# Reviewing an antibody interface with ribosomal protein uL29

The target was uL29, a protein of the large ribosomal subunit, from a Thermoproteota archaeon. Its site was a mostly helical surface where charged side chains lay among hydrophobic ones.

Target sequence: MKVKELRKLSREERLKRLEELRLELIKYRGLFTAGKPPKNVKLLRNLRKEIARILTINREEELKNETKKK

Starting antibody Fv: VH: QVQLQQSGGGSVKPGGSLKLSCSASGFNISDYTMSWVRQTPEKRLEWVASMHLAGYEEYPDTVKGRFTISRDTVKNIVYLQMSSLRSEDTAMYYCVRGVFGFNYWGQGTTVTVSS VL: DVLLTQTPLSLPVSLGEQASISCRSSQSLLYSYGNNQLEWYLQKPGQSPKLLIYKTSNLHSGVPDRFSGSGSGTDFTLKISRVEAEDLGIYYCFQRRGGRETFGGGTKLEIK

Predicted complex (target, then binder):
Amino acid sequence: MKVKELRKLSREERLKRLEELRLELIKYRGLFTAGKPPKNVKLLRNLRKEIARILTINREEELKNETKKK
Amino acid sequence: QVQLQQSGGGSVKPGGSLKLSCSASGFNISDYTMSWVRQTPEKRLEWVASMHLAGYEEYPDTVKGRFTISRDTVKNIVYLQMSSLRSEDTAMYYCVRGVFGFNYWGQGTTVTVSS
Amino acid sequence: DVLLTQTPLSLPVSLGEQASISCRSSQSLLYSYGNNQLEWYLQKPGQSPKLLIYKTSNLHSGVPDRFSGSGSGTDFTLKISRVEAEDLGIYYCFQRRGGRETFGGGTKLEIK
């Protein structure tokens, strides 16, 4: 999911998605450790990118809230 | 605006097959894990299938080898193919988005397996 | 497998009373990244289940604050501070420790 779509989600929905993506990442890493690497290695990178996008969006919202409280 | 519209239920004899459909609107099914949860006549809830983001399938042992989750990302439809049906498969089948925090449920589709 | 045991199975109440529902897990739900991933759902007659509480104590958007969740590890509780007619139905707890999703057996909240 791209940044534009992620920004349309509520904070609750983004946090839920973050948890889902982390679970998927753990499953993929477990396959590599077991010597059964997944066929689509691009997907691992895509999972990491989306996690980073969510963390960036959440951090931006925190900074905006801190500025507004001034 | 997220909606899950289900179809394809019915009555079959033991050993029979059915294919359930779940049409999604308001989101792309390729962006989410999609799951099936069933409710028995005794009102117990059971997870029965997931199609994960990566396109891999996951099943509990009770249905593994008999049920197959699939998707058509062009039509935005999730399917549950059920084969070798048994009386204990009689339930209301729900299409749900995700693997937890189930905010979006289909309306349910009844499957009855009886002689 | 993680077994969720709900008590009571049936809970008759009068409107305006407090209600309390227990969910006990056969294994601790304190997990490294999904700590206490215990959820509560309400299924009203003729409807699909609806999410009430996620991560033990967080109210889902639009859920009234008369609902609360608590607990840790193996013992979890859902409370309704003042029962209303719209709260009647079957309550389920749910967990997904290590990707093995299970529901509790359900608790029916009904009028005395």
């Amino acid at each position: 999911m791209k940044v534009k779509e992620l920004r349309k989600l509520s904070r609750e929905e983004r946090l839920k998605r973050l948890e889902e993506l982390r679970l998927e990442l753990i499953k993929y890493r477990g396959l590599f450790t077991a010597g059964k690497p997944p066929k689509n290695v691009k997907l691992l990178r895509n999972l990491r990118k989306e996690i980073a996008r969510i963390l960036t969006i959440n951090r931006e919202e925190e900074l905006k809230n801190e500025t507004k409280k001034k | 605006q997220v909606q899950l519209q289900q179809s394809g239920g019915g009555s079959v004899k033991p050993g029979g097959s059915l294919k359930l459909s779940c049409s999604a609107s308001g989101f792309n099914i390729s962006d989410y894990t999609m799951s099936w949860v069933r409710q028995t006549p005794e009102k117990r809830l059971e997870w029965v299938a997931s199609m994960h983001l990566a396109g891999y399938e996951e099943y509990p042992d009770t249905v593994k080898g008999r049920f197959t989750i699939s998707r058509d990302t062009v039509k935005n439809i999730v399917y549950l193919q059920m084969s070798s049906l048994r009386s204990e498969d009689t339930a209301m089948y729900y299409c749900v988005r995700g693997v937890f925090g189930f905010n979006y449920w289909g309306q349910g589709t009844t499957v009855t397996v009886s002689s | 497998d993680v077994l969720l045991t709900q008590t009571p199975l049936s809970l008759p109440v009068s409107l305006g009373e407090q209600a309390s529902i227990s969910c006990r897990s056969s294994q601790s739900l304190l997990y490294s990244y999904g700590n206490n991933q215990l959820e509560w759902y309400l299924q009203k007659p003729g409807q699909s289940p609806k999410l009430l509480i996620y991560k033990t104590s967080n109210l889902h958007s639009g859920v009234p604050d008369r609902f609360s969740g608590s607990g840790s590890g193996t013992d979890f509780t859902l409370k309704i501070s003042r029962v209303e007619a719209e709260d009647l139905g079957i309550y389920y707890c749910f967990q997904r420790r290590g990707g093995r999703e299970t529901f509790g057996g359900g608790t029916k909240l009904e009028i005395k």

All structures were predicted, and each effect came from comparing computed interfaces rather than from measurement. Binder residues are marked HC (heavy chain) or LC (light chain), and unmarked residues belong to the target. Numbering is sequential along each chain.

## HC F to I at position 100

Isoleucine at this CDR-H3 position was expected to enhance affinity over the starting design. HC F100 had rested against K16, E19, E20 and L23. HC I100 kept those contacts and added backbone hydrogen bonds to K16 and E20, perhaps because a smaller side chain let the loop settle against the helix.

The pose also shifted. HC D31 and HC T33 gained hydrogen bonds to M1 and E24 respectively, while HC Y56 lost its bond to E24, and LC Y54 and LC H60 lost contacts with E12. This candidate became the incumbent, the design to beat.

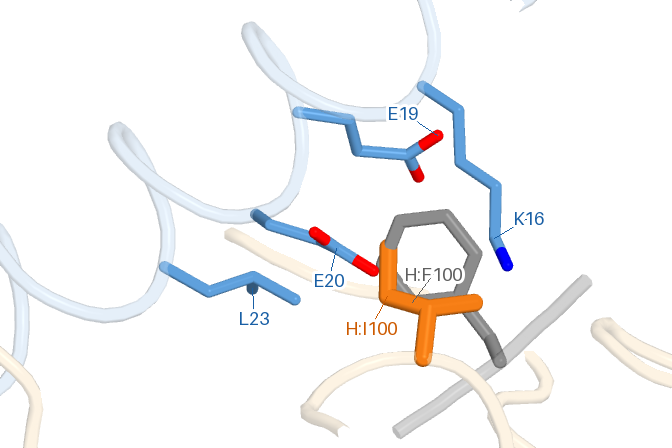
HC F to I at position 100, with the old side chain gray, the new one orange and target K16, E19, E20 and L23 blue. Here and below, any dashes link polar atoms that lie close in one sampled model; the text follows the consensus of the predictions, so the two can differ.

## HC A to I at position 54, G to E at 55 and Y to V at 56; LC Q to Y at 37

Together, these four replacements were expected to enhance affinity, and all were carried forward. In CDR-H2, HC A54 had contacted Y28 and L43, whereas HC I54 lay against K27 and Y28. HC E55 packed against L43, which glycine had only grazed. HC V56 kept the tyrosine's contact with L31 and exchanged Y28 for P38.

In CDR-L1, LC Q37 had scarcely reached E19 and L23, but LC Y37 packed against both and hydrogen-bonded to E19. Tyrosine suits such a mixed surface, offering a ring to the leucine and a hydroxyl to the acid. Fuller coverage plausibly helped, though no single replacement could be credited.

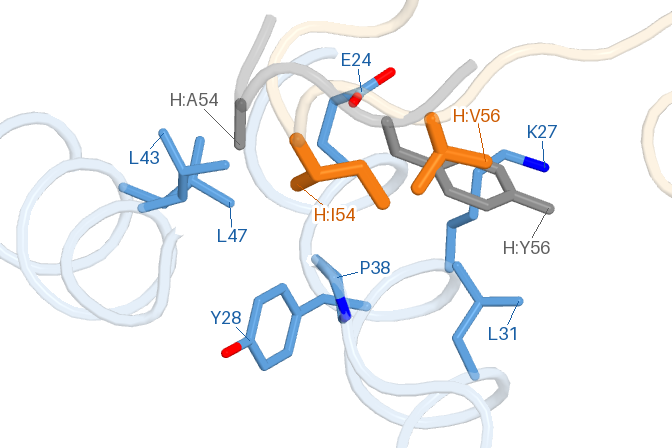
HC A to I at position 54 and Y to V at 56, near target K27, Y28, L31, P38 and L43.

## HC V to L at position 99; LC H to E at 60

Enhanced affinity was expected from this pair, which became part of the incumbent. In CDR-H3, HC V99 had packed against E20 alone, and the longer HC L99 extended to L23 and E24. LC E60, in CDR-L2, only brushed K16, where histidine had made no steady contact. HC T33 lost its hydrogen bond to E24. Leucine's added reach seemed the likelier explanation, but neither replacement was tried alone.

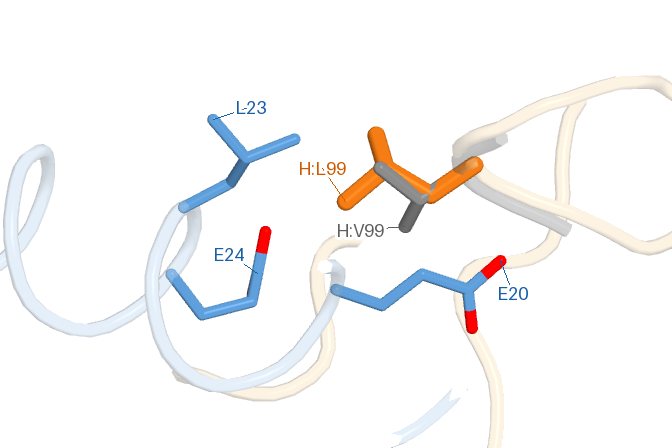
HC V to L at position 99, beside target E20, L23 and E24.

## HC D to N at position 31

Asparagine here in CDR-H1 was expected to leave affinity about the same, so the incumbent stood. HC D31 had sat near the like-charged E5. HC N31 hydrogen-bonded to E5 and kept the backbone bond to R17, but lost the bond to the M1 backbone. The gain and loss may have cancelled.

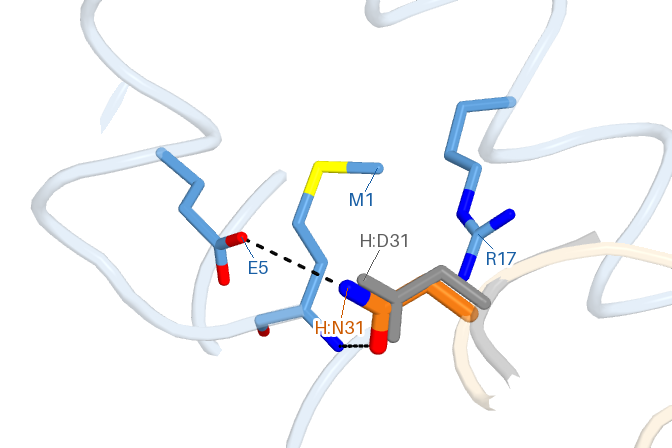
HC D to N at position 31, with target M1, E5 and R17.

## HC D to N at position 31 and L to I at 53

No appreciable change in affinity was expected, and the pair was set aside. HC N31 again lost the hydrogen bond to M1, this time without gaining one to E5. In CDR-H2, HC I53 preserved leucine's packing and backbone bond with E24 but no longer reached L47. These losses appeared tolerable.

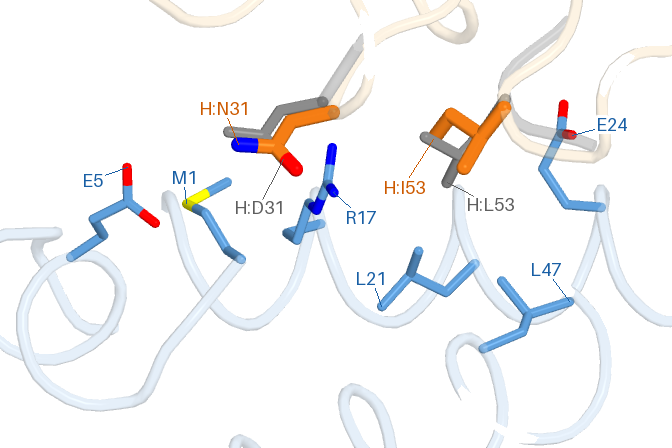
HC D to N at position 31 and L to I at 53, near target M1, E5, E24 and L47.

## HC H to N at position 52, L to F at 53, I to L at 100 and N to Q at 103

This candidate was expected to reduce affinity and was dropped. HC N52 kept histidine's hydrogen bond to E24 but lost its packing against K27. HC F53 left E24, lying against L21 and L47, and both it and HC I54 lost their backbone bonds to E24.

HC L100 reproduced isoleucine's contacts, although neighbouring HC L99 lost L23, and HC Q103 remained marginal at K16. A disturbed fit of CDR-H2 around E24 was a plausible cause, but the four effects could not be separated.

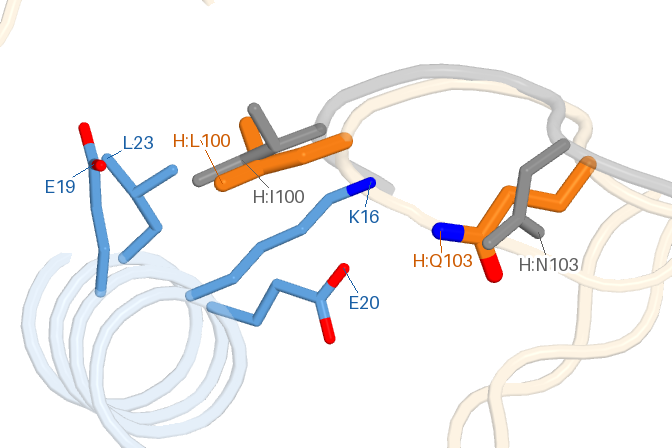
HC I to L at position 100 and N to Q at 103, with target K16, E19, E20 and L23.

## HC E to D at position 58; LC T to V at 56

Affinity was expected to hold level, and neither replacement was kept. Though shorter than glutamate, HC D58 maintained the CDR-H2 salt bridge to K27, suggesting that either acid could serve. LC position 56, in CDR-L2, made no lasting target contact with either side chain.

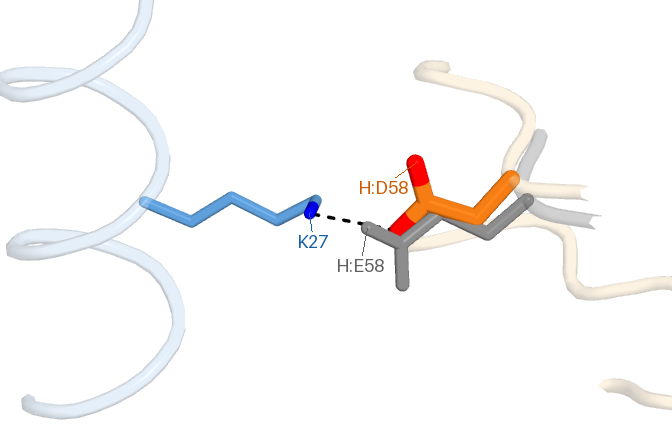
HC E to D at position 58, beside target K27.

## HC T to L at position 33 and L to I at 53

The candidate was expected to roughly match the incumbent's affinity and did not displace it. In CDR-H1, HC L33 merely skimmed E24, as threonine had, so its extra bulk added no real packing. HC I53 again held E24 without L47, while HC L99 lost its contact with E24.

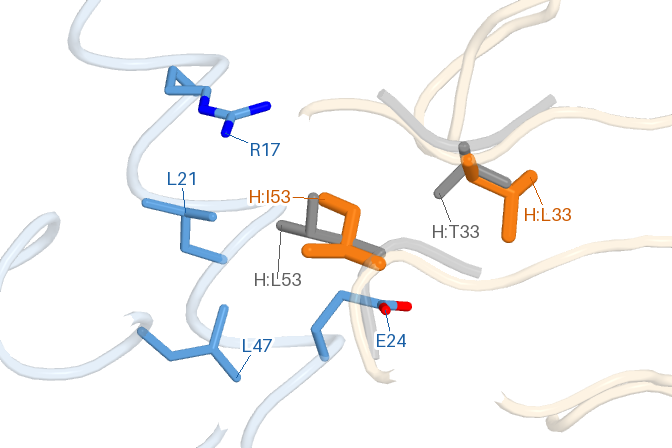
HC T to L at position 33 and L to I at 53, near target R17, L21, E24 and L47.

## HC L to I at position 53; LC T to V at 56

This combination left expected affinity essentially unchanged and was not adopted. HC I53 retained the backbone bond to E24, and LC V56 still had no steady partner. Both HC I53 and HC I54 lost contact with L47, and HC Y32 with M1, suggesting some latitude in that packing.

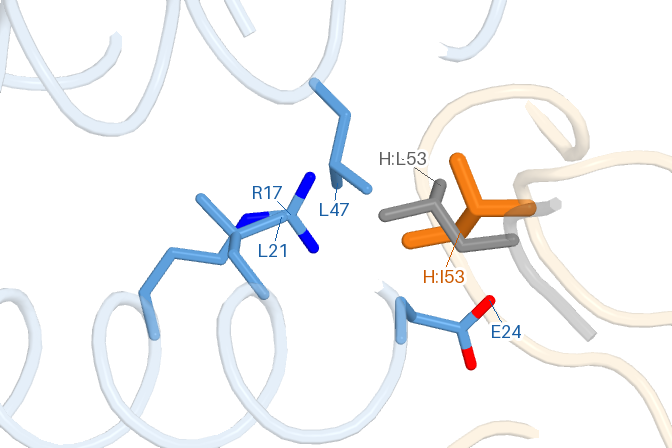
HC L to I at position 53, with target R17, L21, E24 and L47.

## HC I to E at position 100; LC Y to I at 33

Reduced affinity was expected, and the incumbent remained. HC E100 kept the backbone bonds to K16 and E20 but gave up packing against K16 and L23, and it placed a negative charge beside E19 and E20. In CDR-L1, LC I33 contacted L23 where tyrosine had contacted I26. Charge repulsion and lost hydrophobic cover probably contributed, though the LC replacement could have shared the cost.

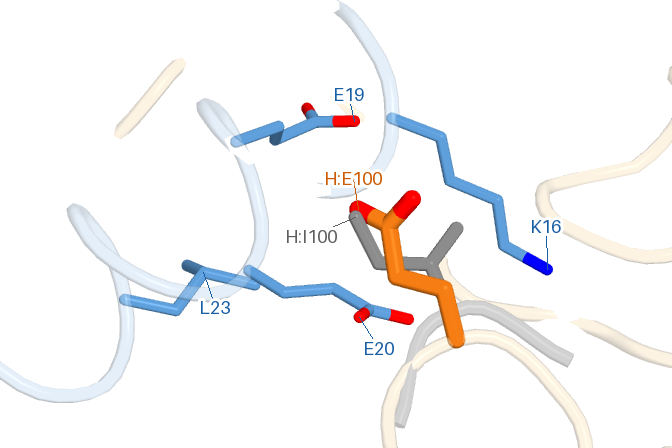
HC I to E at position 100, among target K16, E19, E20 and L23.

## LC Y to N at position 33

Asparagine was expected to make little difference to affinity and was not retained. LC Y33 had leaned on I26, whereas the small, polar LC N33 only grazed E19 and L23. HC D31 also lost its hydrogen bond to M1. The aromatic contact with I26 therefore appeared dispensable.

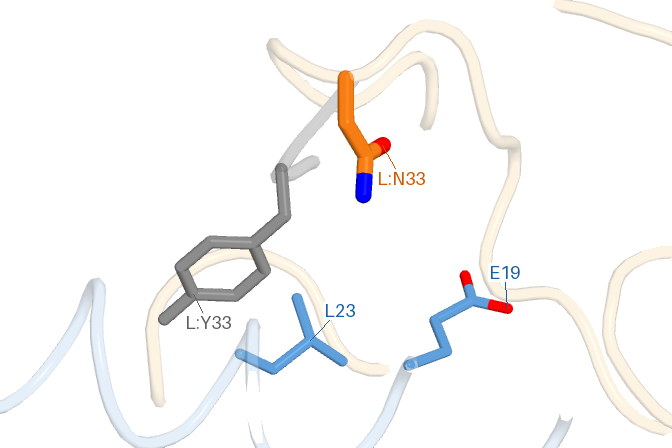
LC Y to N at position 33, near target E19 and L23, with the old binder laid onto the new pose.

## HC I to F at position 100; LC Y to F at 33, N to A at 35 and Y to R at 37

These replacements were expected to reduce affinity, and none was carried forward. Restoring HC F100 removed the backbone bond to E20. LC F33 still met I26, but LC A35 lost asparagine's faint contact with E19. LC R37 hardly reached L23 and formed no salt bridge to replace tyrosine's hydrogen bond and packing with E19. The result fitted the earlier preference for HC I100, with a possible further cost from losing LC Y37.

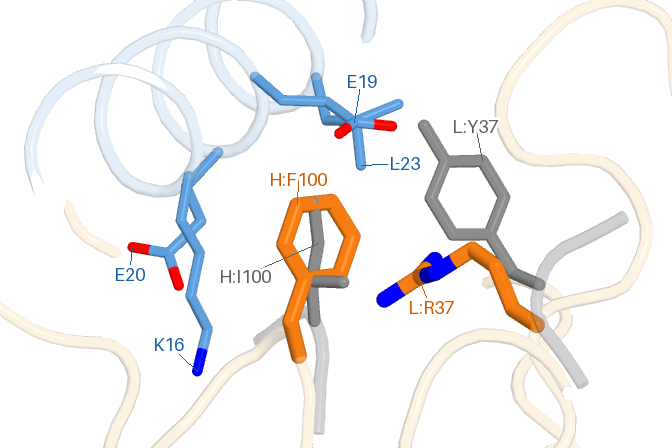
HC I to F at position 100 and LC Y to R at 37, with target K16, E19, E20 and L23.

## HC N to G at position 28 and Y to L at 32

Expected affinity fell with this CDR-H1 pair, which was discarded. HC G28 lost asparagine's slight contact with E5. HC Y32 had packed against M1, whereas HC L32 only brushed R17, and HC D31 lost its bond to the M1 backbone. Each of those M1 contacts had disappeared before without a clear penalty, so their joint loss, or added flexibility from glycine, may have mattered.

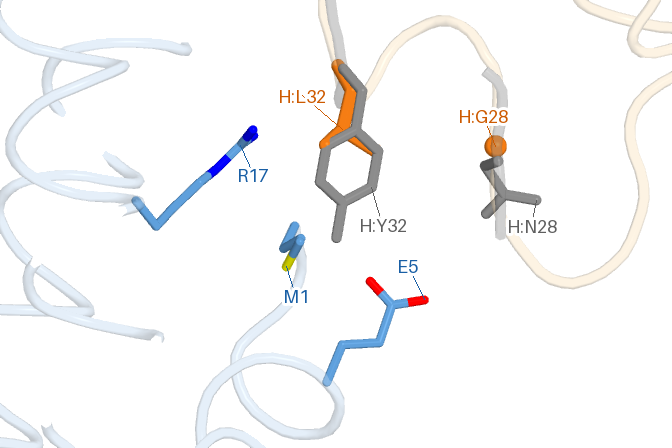
HC N to G at position 28 and Y to L at 32, near target M1, E5 and R17.

## HC L to I at position 53

On its own, this replacement was expected to be neutral for affinity, and leucine stayed. HC I53 kept the packing and backbone bond with E24, while it and HC I54 lost L47. As in the paired candidates, reaching L47 seemed unnecessary.

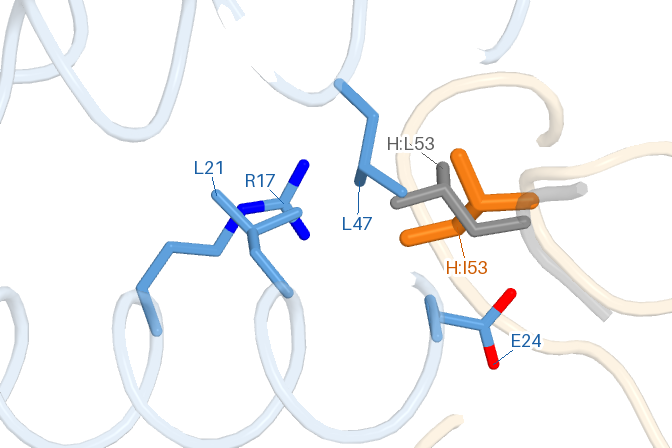
HC L to I at position 53, beside target R17, L21, E24 and L47.

## LC Y to F at position 33

Removing the tyrosine hydroxyl was expected to leave affinity much as it was, so the incumbent held. LC F33 kept I26 and added packing against E19, R22 and L23. The broader contact did not explain the flat outcome, which nevertheless agreed with this position's tolerance of asparagine.

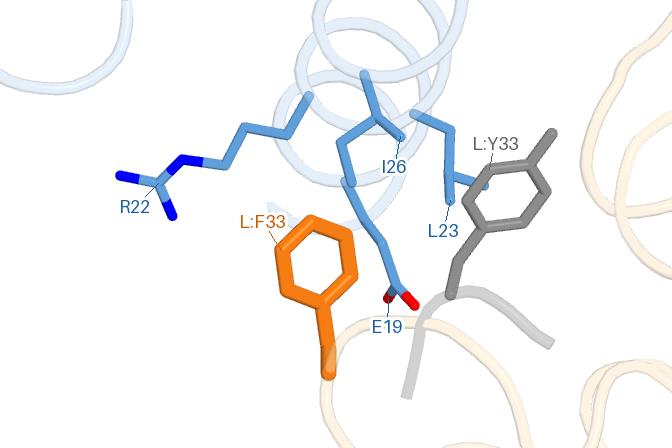
LC Y to F at position 33, near target E19, R22, L23 and I26, with the old binder overlaid on the new pose.

## HC L to F at position 99 and I to K at 100

This pair was expected to reduce affinity sharply and was rejected. HC F99 lay against K16 and R17, abandoning leucine's contacts with E20, L23 and E24. HC K100 gained a salt bridge to E19 but lost the backbone bonds and the packing against E20 and L23.

Beyond CDR-H3, HC H52 lost its packing with E24, and HC I54 its backbone bond there. Bulk and charge together apparently unseated the loop, at a cost the salt bridge could not repay.

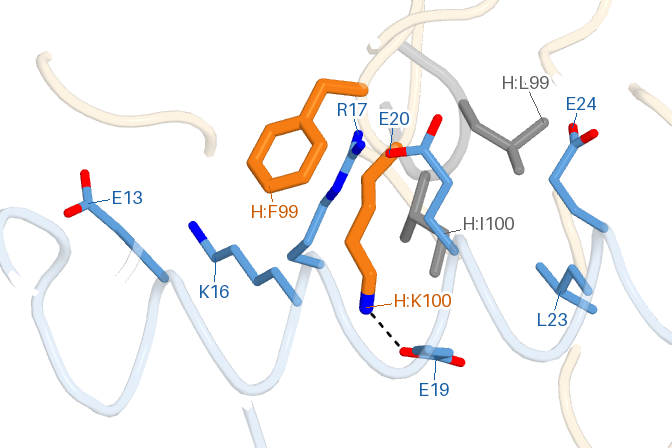
HC L to F at position 99 and I to K at 100, among target K16, R17, E19, E20, L23 and E24.

## HC L to E at position 53

Glutamate was expected to reduce affinity, so leucine was retained. HC E53 kept the backbone bond to E24 and formed a salt bridge with R17, but lost packing against E24 and L47 and brought its charge close to E24 and E50. Since isoleucine had given up L47 harmlessly, repulsion and lost packing at E24 were the likelier causes.

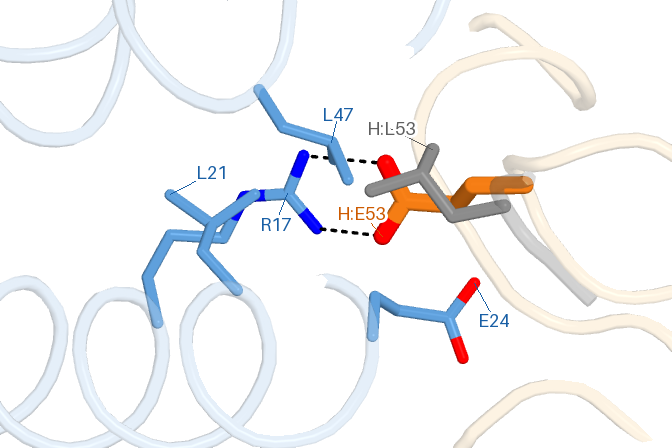
HC L to E at position 53, with target R17, L21, E24 and L47.

## The resulting design and what the target favored

The best design was the third candidate, which had a confidently predicted interface and was expected to enhance affinity greatly over the start. It carried HC I54, HC E55, HC V56, HC L99, HC I100, LC Y37 and LC E60.

Final sequence: VH: QVQLQQSGGGSVKPGGSLKLSCSASGFNISDYTMSWVRQTPEKRLEWVASMHLIEVEEYPDTVKGRFTISRDTVKNIVYLQMSSLRSEDTAMYYCVRGLIGFNYWGQGTTVTVSS VL: DVLLTQTPLSLPVSLGEQASISCRSSQSLLYSYGNNYLEWYLQKPGQSPKLLIYKTSNLESGVPDRFSGSGSGTDFTLKISRVEAEDLGIYYCFQRRGGRETFGGGTKLEIK

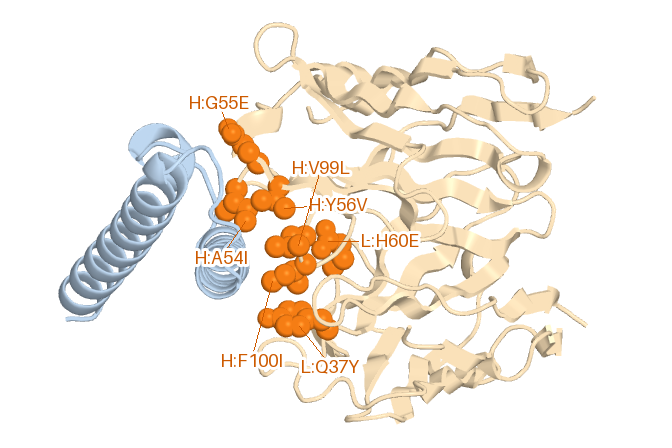
The whole final complex, with the target pale blue, the binder pale orange and side chains that differ from the start as orange spheres.

The predictions favored medium-sized aliphatic side chains at HC positions 99 and 100, covering L23 and its charged neighbours while allowing backbone bonds to K16 and E20. HC I100 was the only gain isolated by a single replacement. In CDR-H2, they favored hydrogen bonds to E24, leucine or isoleucine at HC position 53, and hydrophobic cover for Y28 and L31 from HC I54 and HC V56. Either acid at HC position 58 paired with K27. LC Y37 and the salt-bridging LC K55 engaged E19, and HC Y32 covered M1, whereas LC position 33 tolerated both polar and aromatic replacements.

The predictions disfavored an acid at HC position 53, along with combinations that put a charge at HC position 100, placed phenylalanine at HC position 53 or 99, or removed HC Y32 or LC Y37. Despite the site's many charges, they favored snug packing and backbone hydrogen bonds over new salt bridges made at their expense.